# Side-chain replacements in a nanobody against a Pseudomonas DUF1289 protein

A leucine sits among acidic and amide side chains on one helix of this DUF1289 domain-containing protein from Pseudomonas, and the starting nanobody rests a tyrosine against it. Nothing here is measured in a lab: structures and outcomes alike come from computational prediction.

Target: MNRIKTPCIGLCSTVYGDAVCRGCKRYDDEIIAWNGYDEARKGAVMQRLDGWLAQAMRDRCEVVDVERLLAGAKVLGVHGGSRAFVHHCAYEVIRRGARVITALEDYGIRLLPAVASLPLDELRDLLDQAVFQMAVQASTA

Starting nanobody: QVQLQESGGGLVQPGGSLRLSCAASGTFASLDYMGWYRQAPGKERELVASIYGSGRLYYAESVEGRFTISRDNVKNTLYLQMNSLKPEDTAMYYCRDLVFNSWGQGTQVTVSS

Folding the sequences together gives this model.
Amino acid sequence: MNRIKTPCIGLCSTVYGDAVCRGCKRYDDEIIAWNGYDEARKGAVMQRLDGWLAQAMRDRCEVVDVERLLAGAKVLGVHGGSRAFVHHCAYEVIRRGARVITALEDYGIRLLPAVASLPLDELRDLLDQAVFQMAVQASTA
Amino acid sequence: QVQLQESGGGLVQPGGSLRLSCAASGTFASLDYMGWYRQAPGKERELVASIYGSGRLYYAESVEGRFTISRDNVKNTLYLQMNSLKPEDTAMYYCRDLVFNSWGQGTQVTVSS
Repeated sequence: MNRIKTPCIGLCSTVYGDAVCRGCKRYDDEIIAWNGYDEARKGAVMQRLDGWLAQAMRDRCEVVDVERLLAGAKVLGVHGGSRAFVHHCAYEVIRRGARVITALEDYGIRLLPAVASLPLDELRDLLDQAVFQMAVQASTA
Repeated sequence: QVQLQESGGGLVQPGGSLRLSCAASGTFASLDYMGWYRQAPGKERELVASIYGSGRLYYAESVEGRFTISRDNVKNTLYLQMNSLKPEDTAMYYCRDLVFNSWGQGTQVTVSS
């Protein structure tokens, strides 16, 4: 019943020859073949995407209070938050809350020094760029 | 990956000036998200100055008004102009690419009378 949904957000840059979609971060061949993948193969792609996101988050912040994170995520309308996926939840809190959050520590998130002075919208864009570059580097390996 | 190489460190008297350079190379170097850090003996590495994609700048309180971060996208080089140097500024200085989370090897700055 829990089929993996496409991560496509409608910004399909691979149609113009990019090896990695700027939006969903999948490889071009994965996008083309997606509807033919079984659930295990879709799962492997999603696990890779989540891994890159988790790494980008761990490099830049800590989740110091999971209960505050989950509670704050709920207030912001982030669905699917769980203790197993705290980095994804933290990312969604930042993404959804960039314009309204005044103190990330109220959401159980502490920024590492390199990014602590960034407005959250710039942090969101930095995180997106970091994940994209991980995908690009992997696509050329 | 991005490779970073700092230069411009040295020995200088209090009140003097130095300009550090960080040359970036590699598959895609972009200086959109960059920082300078320093580590004094016995201390943790600390952020000194950073520059972000919007052009926004950050300076640690201890260096504000004395240090200036800048970049030259044609030369792929990040700079740190350090004026009115104090003995407390003595440290190994590192540049960092915040997108790739890459560090340079460091350049020593020593301010001594």

Numbering runs sequentially along each chain, without an antibody scheme. The target's leucine is L126, flanked on its helix by E122, D125, Q129 and Q133. A loop spanning P113 to P119 precedes them, and R60 comes from another helix. Replacements are always in the binder, and the partners they touch belong to the target.

## Trial 1: Y33L

The binder's Y33, in CDR1, lies against the target's L126. The Y33L variant is predicted to be a worse binder than the running best, here the starting design. It has no reliable docked position. Leucine against leucine is reasonable chemistry, but the shorter side chain probably cannot stand in for the ring. Y33 stays.

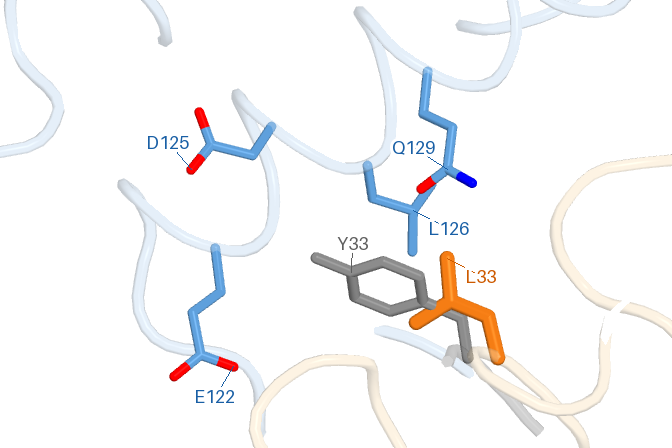
Y33L near target E122, D125, L126 and Q129, with the old side chain gray, the new one orange and the target's residues blue. Dashes in these pictures mark polar contacts in a single prediction; some don't hold up in repeat predictions, and the text doesn't count them.

## Trial 2: S54D

S54, in CDR2, hydrogen-bonds to the target's E122. The S54D variant shows reduced predicted binding, and the model cannot place it with confidence. A carboxylate now stands where a hydroxyl faced a glutamate, so charge repulsion is a likely cause. The serine stays.

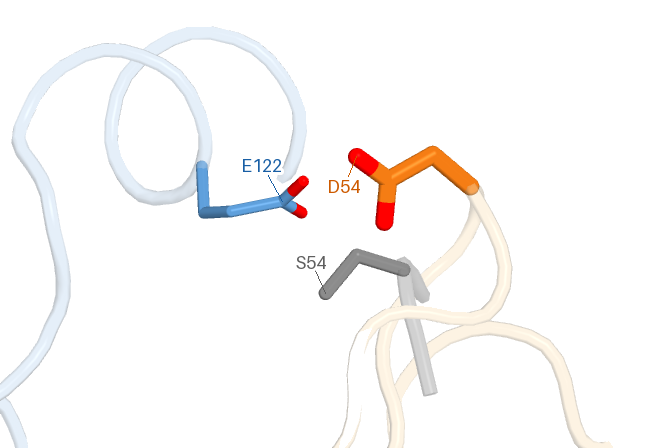
S54D beside target E122.

## Trial 3: Y52F+S54T+F100Y

In CDR2, Y52 hydrogen-bonds to the target's A114 backbone and touches L118, while S54 bonds to E122. In CDR3, F100 rests on Q133 and Q137. Set against the running best, this variant is a weaker binder in the prediction, with an uncertain placement. It removes a hydroxyl at 52, adds a methyl at 54 and adds a hydroxyl at 100, and their effects cannot be separated. None is kept.

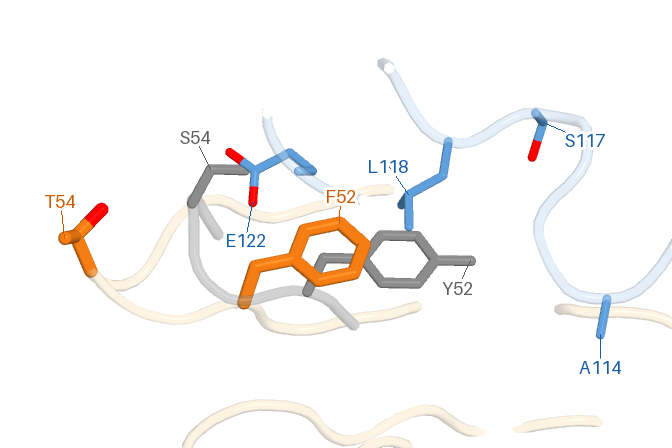
Y52F and S54T with target A114, S117, L118 and E122.

## Trial 4: G53R

G53, in CDR2, only grazes the target's E122. The computed outcome for G53R is strongly positive for binding. The arginine forms a salt bridge with D125, while the binder's V99 loses touch with Q133 and its F100 with Q137. A long, positive side chain suits this acidic stretch of helix, and the new charge pair probably outweighs the lost packing. This variant becomes the running best.

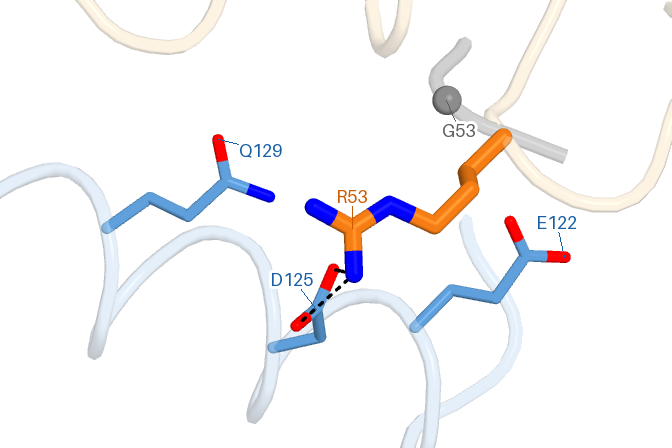
G53R with target E122, D125 and Q129.

## Trial 5: Y33K

In the new running best, Y33 hydrogen-bonds to the target's D125 as well as leaning on L126. Y33K is predicted to be a far worse binder, and no trustworthy complex emerges. Lysine could in principle pair with the aspartate, but a flexible chain seems a poor substitute for a flat ring that holds its hydroxyl in place. The replacement is dropped.

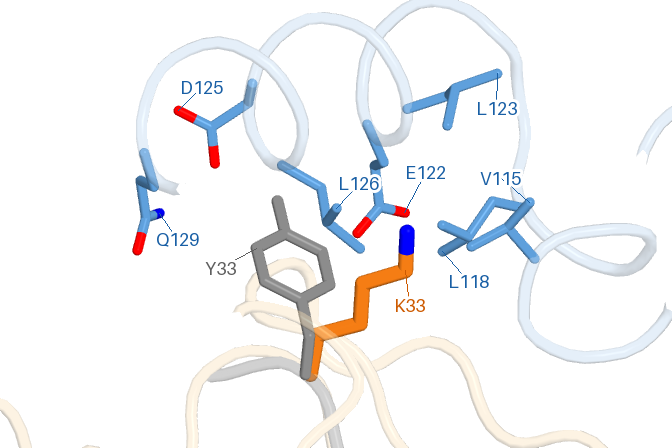
Y33K laid onto the earlier design's pose, with target V115, L118, E122, L123, D125, L126 and Q129.

## Trial 6: Y52F

Y52 now lies against the target's L118 and E122. The Y52F variant shows essentially unchanged predicted binding. Phenylalanine keeps the L118 contact and gives up E122, which suggests that the hydroxyl adds little in this arrangement. The running best keeps its tyrosine.

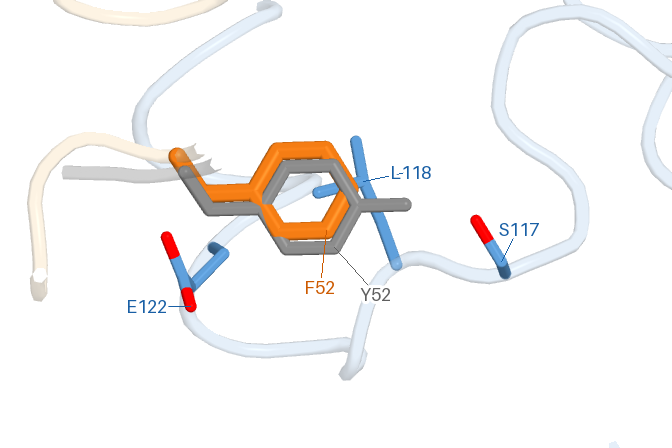
Y52F with target S117, L118 and E122.

## Trial 7: Y33I

Y33 still bridges the target's D125 and L126. Set against the running best, Y33I is a much weaker binder in the model, which finds no convincing way to dock it. Isoleucine is hydrophobic, but it is short, branches next to the backbone and cannot offer a side-chain hydrogen bond to D125, all plausible handicaps. Y33 is retained.

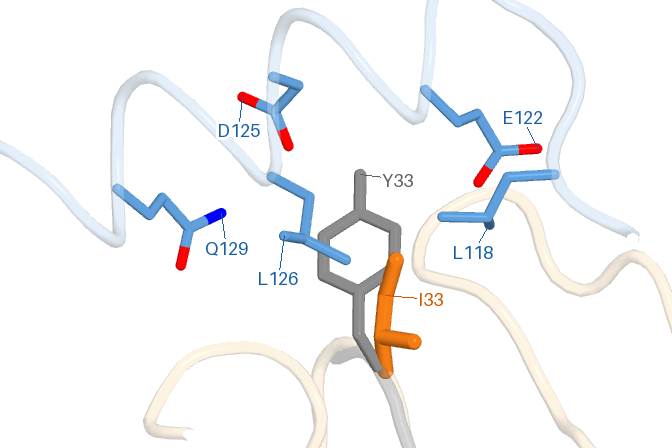
Y33I laid onto the earlier design's pose, with target L118, E122, D125, L126 and Q129.

## Trial 8: Y52K+R53H+V99Y

Y52 touches the target's L118 and E122, and R53 pairs with D125. V99, in CDR3, sits against Q129 and A130 and bonds to R60 through its backbone. The computed outcome is strongly negative for binding, and the placement is unreliable. Shorter, mostly neutral histidine is unlikely to sustain the salt bridge, and tyrosine may be too bulky at 99, but no single replacement can be blamed. All are discarded.

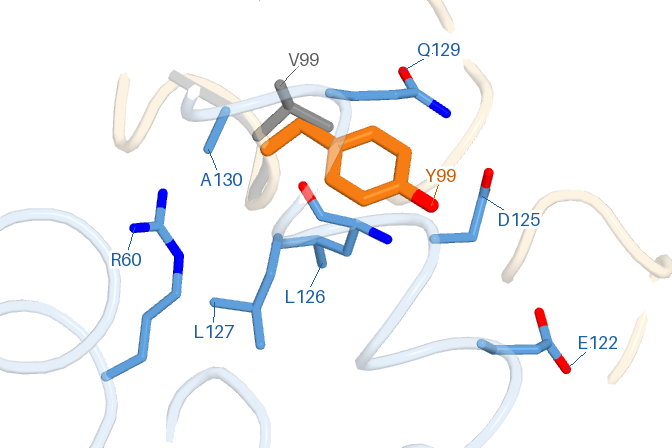
V99Y laid onto the earlier design's pose, with target R60, E122, D125, L126, L127, Q129 and A130.

## Trial 9: F100T

F100 rests on the target's Q133. The F100T variant is predicted to be a better binder than the running best. Threonine keeps that contact. Elsewhere in the binder, Y33 gains a hydrogen bond to the E122 backbone and F28 comes away from Q133. A small polar residue is a natural neighbour for glutamine, and losing the ring may let the nanobody settle differently. F100T is carried forward.

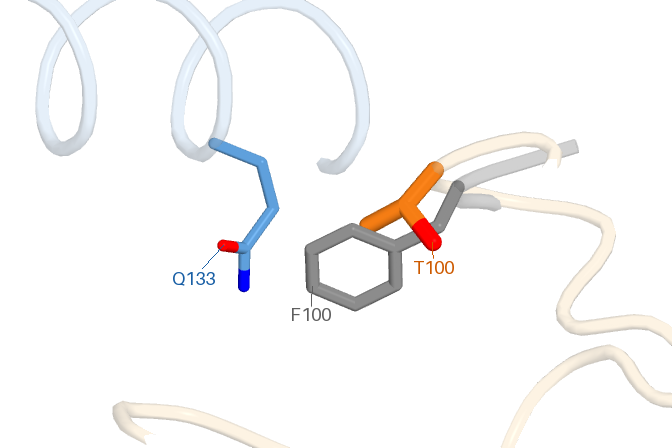
F100T beside target Q133.

## Trial 10: D32H

D32, in CDR1, hydrogen-bonds to the target's Q129. With D32H, predicted binding is about the same. Histidine also bonds to Q129, while the binder's Y52 trades its hydrogen bond to S117 for simple packing. A glutamine amide can both donate and accept, which may explain the tolerance. D32 remains.

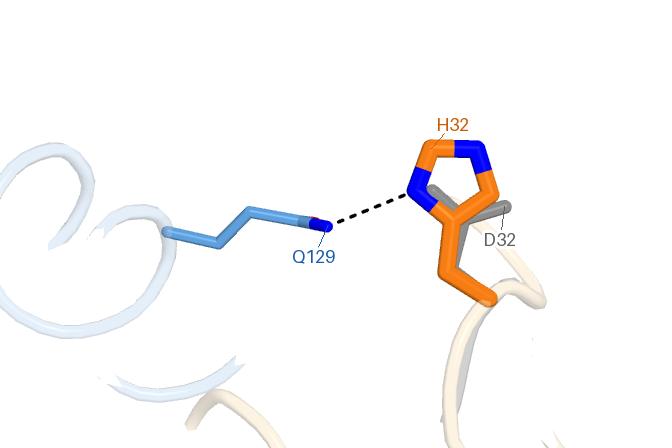
D32H beside target Q129.

## Trial 11: Y33K

Y33 now packs against the target's L118, D125 and L126, and hydrogen-bonds to D125 and the E122 backbone. Set against this running best, Y33K is a far weaker binder by prediction, again without a dependable placement. The nearby acids apparently do not make a positive charge worth the loss of the ring and its hydroxyl. The tyrosine stays.

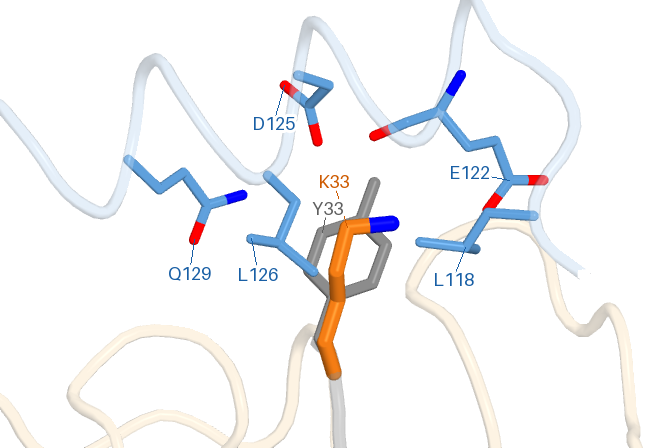
Y33K laid onto the earlier design's pose, with target L118, E122, D125, L126 and Q129.

## Trial 12: F28I+Y52S+Y58F

F28, in CDR1, lies on the target's F132 and V136. In CDR2, Y52 bonds to S117 and touches L118, while Y58 rests on S117. The computed outcome is positive for binding. I28 keeps V136 and exchanges F132 for Q133, S52 hydrogen-bonds to E122, and F58 stays on S117. Another hydroxyl facing the glutamate is an appealing explanation, but the gain belongs to the set as a whole. All three enter the running best.

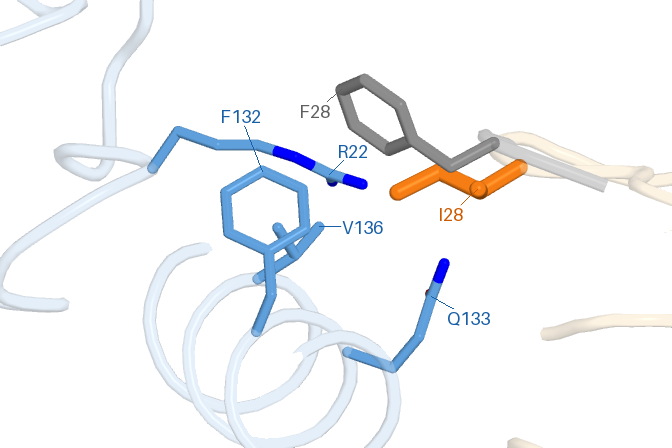
F28I with target R22, F132, Q133 and V136.

## Trial 13: Y33N

Y33 is nestled among the target's L118, E122, D125 and L126, with its hydrogen bonds to D125 and the E122 backbone intact. Y33N is predicted to be a worse binder than the running best. Asparagine touches only L126, and the binder's S54 loses its backbone hydrogen bond to E122. The amide is polar but probably too short to reach the tyrosine's other partners. It is not adopted.

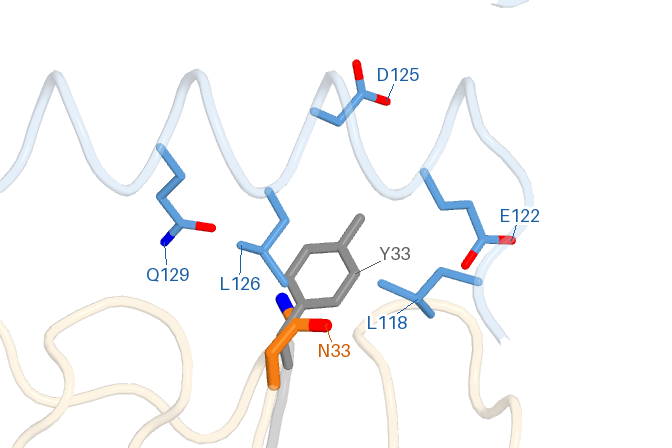
Y33N with target L118, E122, D125, L126 and Q129.

## Trial 14: V99L

V99 fits against the target's Q129 and A130, its backbone bonded to R60. The V99L variant shows sharply reduced predicted binding. Leucine keeps those contacts and adds Q133, and the binder's R53 gains a hydrogen bond to Q129. CDR1 suffers, though: I28 leaves V136, D32 loses its bond to Q129, and Y33 leaves L118. The larger side chain seems to nudge the nanobody out of register. Valine stays.

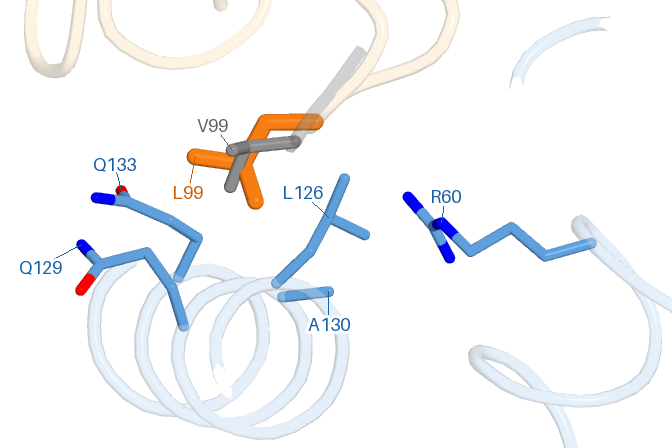
V99L with target R60, L126, Q129, A130 and Q133.

## Trial 15: Y33N+R56L+R96G

Y33 occupies its niche between the target's L118 and L126. R56, in CDR2, lies on P119 and forms a salt bridge with E122, while R96, in CDR3, just brushes A114. Set against the running best, the variant is expected to bind much more weakly, and its docking is uncertain. Y33N alone costs less, so losing one or both arginines probably adds to the damage. None is retained.

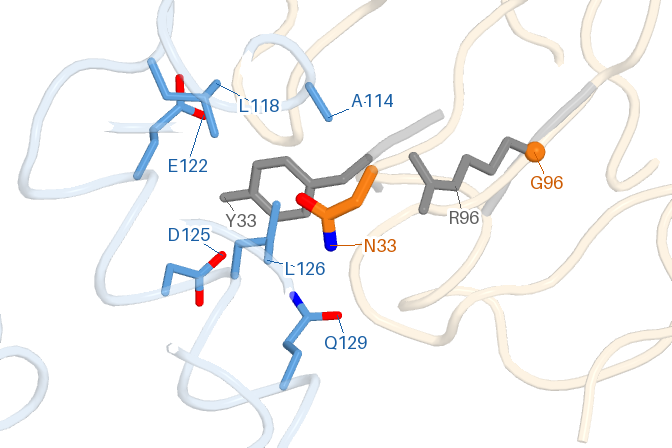
Y33N and R96G laid onto the earlier design's pose, with target A114, L118, E122, D125, L126 and Q129.

## Trial 16: D32K

D32 still hydrogen-bonds to the target's Q129. The computed outcome for D32K is flat for binding. Lysine makes a bond to the same glutamine, so even reversing the charge matters little, presumably because the partner is neutral. The running best is unchanged.

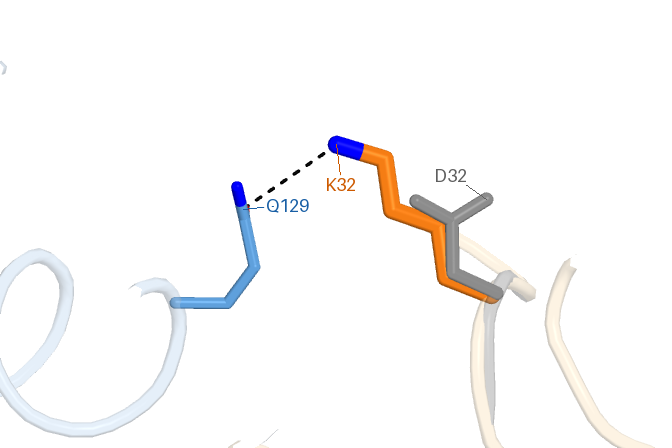
D32K beside target Q129.

## Trial 17: Y33L+S52G+V99K

Y33 spans the target's L118, E122, D125 and L126, S52 bonds to E122, and V99 contacts R60, Q129 and A130. This variant is predicted to be a far worse binder than the running best, with no credible docked arrangement. It removes the ring at 33 and the hydroxyl at 52, and puts a long, positive chain near R60. Any of these could contribute, and none is kept.

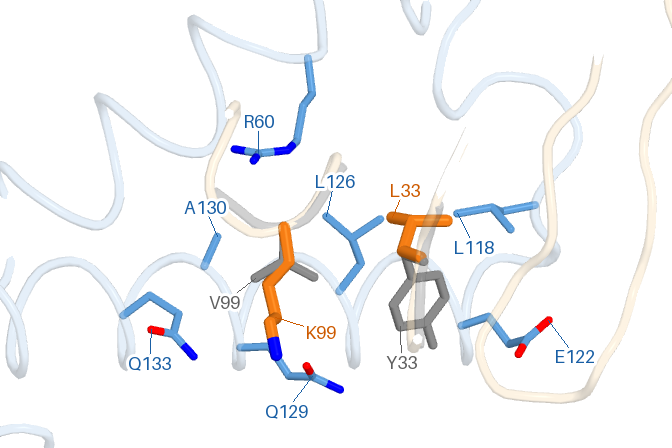
Y33L and V99K laid onto the earlier design's pose, with target R60, L118, E122, L126, Q129, A130 and Q133.

## Trial 18: R56V

R56 rests on the target's P119 and pairs with E122. The R56V variant shows no real change in predicted binding. Valine keeps the proline contact without the salt bridge. That charge pair seems dispensable, perhaps because the binder's S52 and S54 already engage E122. R56 stays.

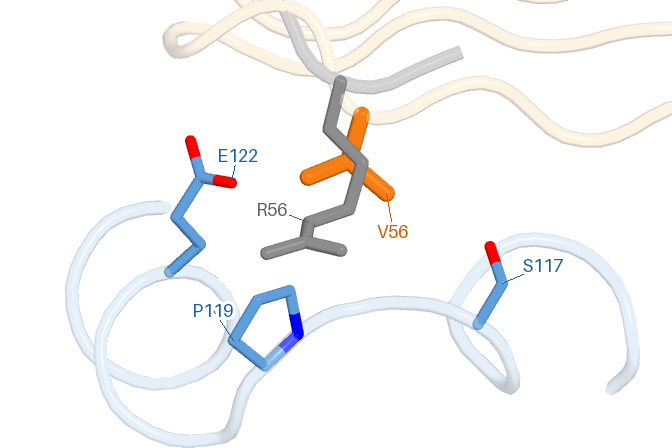
R56V with target S117, P119 and E122.

## The resulting design and what the target wants

The best design overall comes from trial 12 and carries F28I+Y52S+G53R+Y58F+F100T. It is predicted to bind far better than the starting nanobody, and its interface is modelled with confidence.

Final sequence: QVQLQESGGGLVQPGGSLRLSCAASGTIASLDYMGWYRQAPGKERELVASISRSGRLFYAESVEGRFTISRDNVKNTLYLQMNSLKPEDTAMYYCRDLVTNSWGQGTQVTVSS

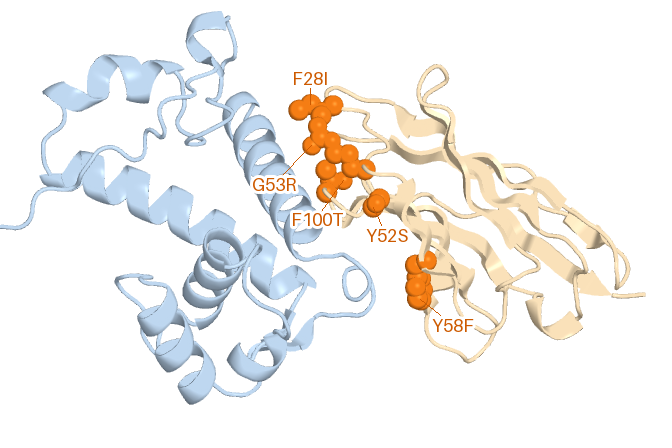
The whole final complex, with the target pale blue, the binder pale orange and the side chains that differ from the start as orange spheres.

The predictions favor a binder built around the target's helical face from E122 to Q133. At its centre they favor tyrosine at binder position 33, covering L118 and L126 while bonding to D125 and the E122 backbone. Leucine, isoleucine, lysine and asparagine all fare worse there.

For the acidic patch, they favor arginine at binder position 53, paired with the target's D125, which gives the largest predicted gain. Serines at 52 and 54 supply hydroxyls to E122, although S52 is never tested alone. An acid at 54 is best avoided.

In CDR3, the binder's L98 and V99 hold the target's R60 through backbone hydrogen bonds. The predictions favor compact valine at 99, since even leucine is costly, and threonine over phenylalanine at 100, beside Q133.

The edges look more forgiving. Binder position 32 accepts aspartate, histidine or lysine opposite Q129, and 56 accepts arginine or valine against P119. I28 and F58 provide outer packing, with their individual worth unresolved. The changes to avoid are those that shorten the reach of 33, remove the charge at 53 or add bulk at 99.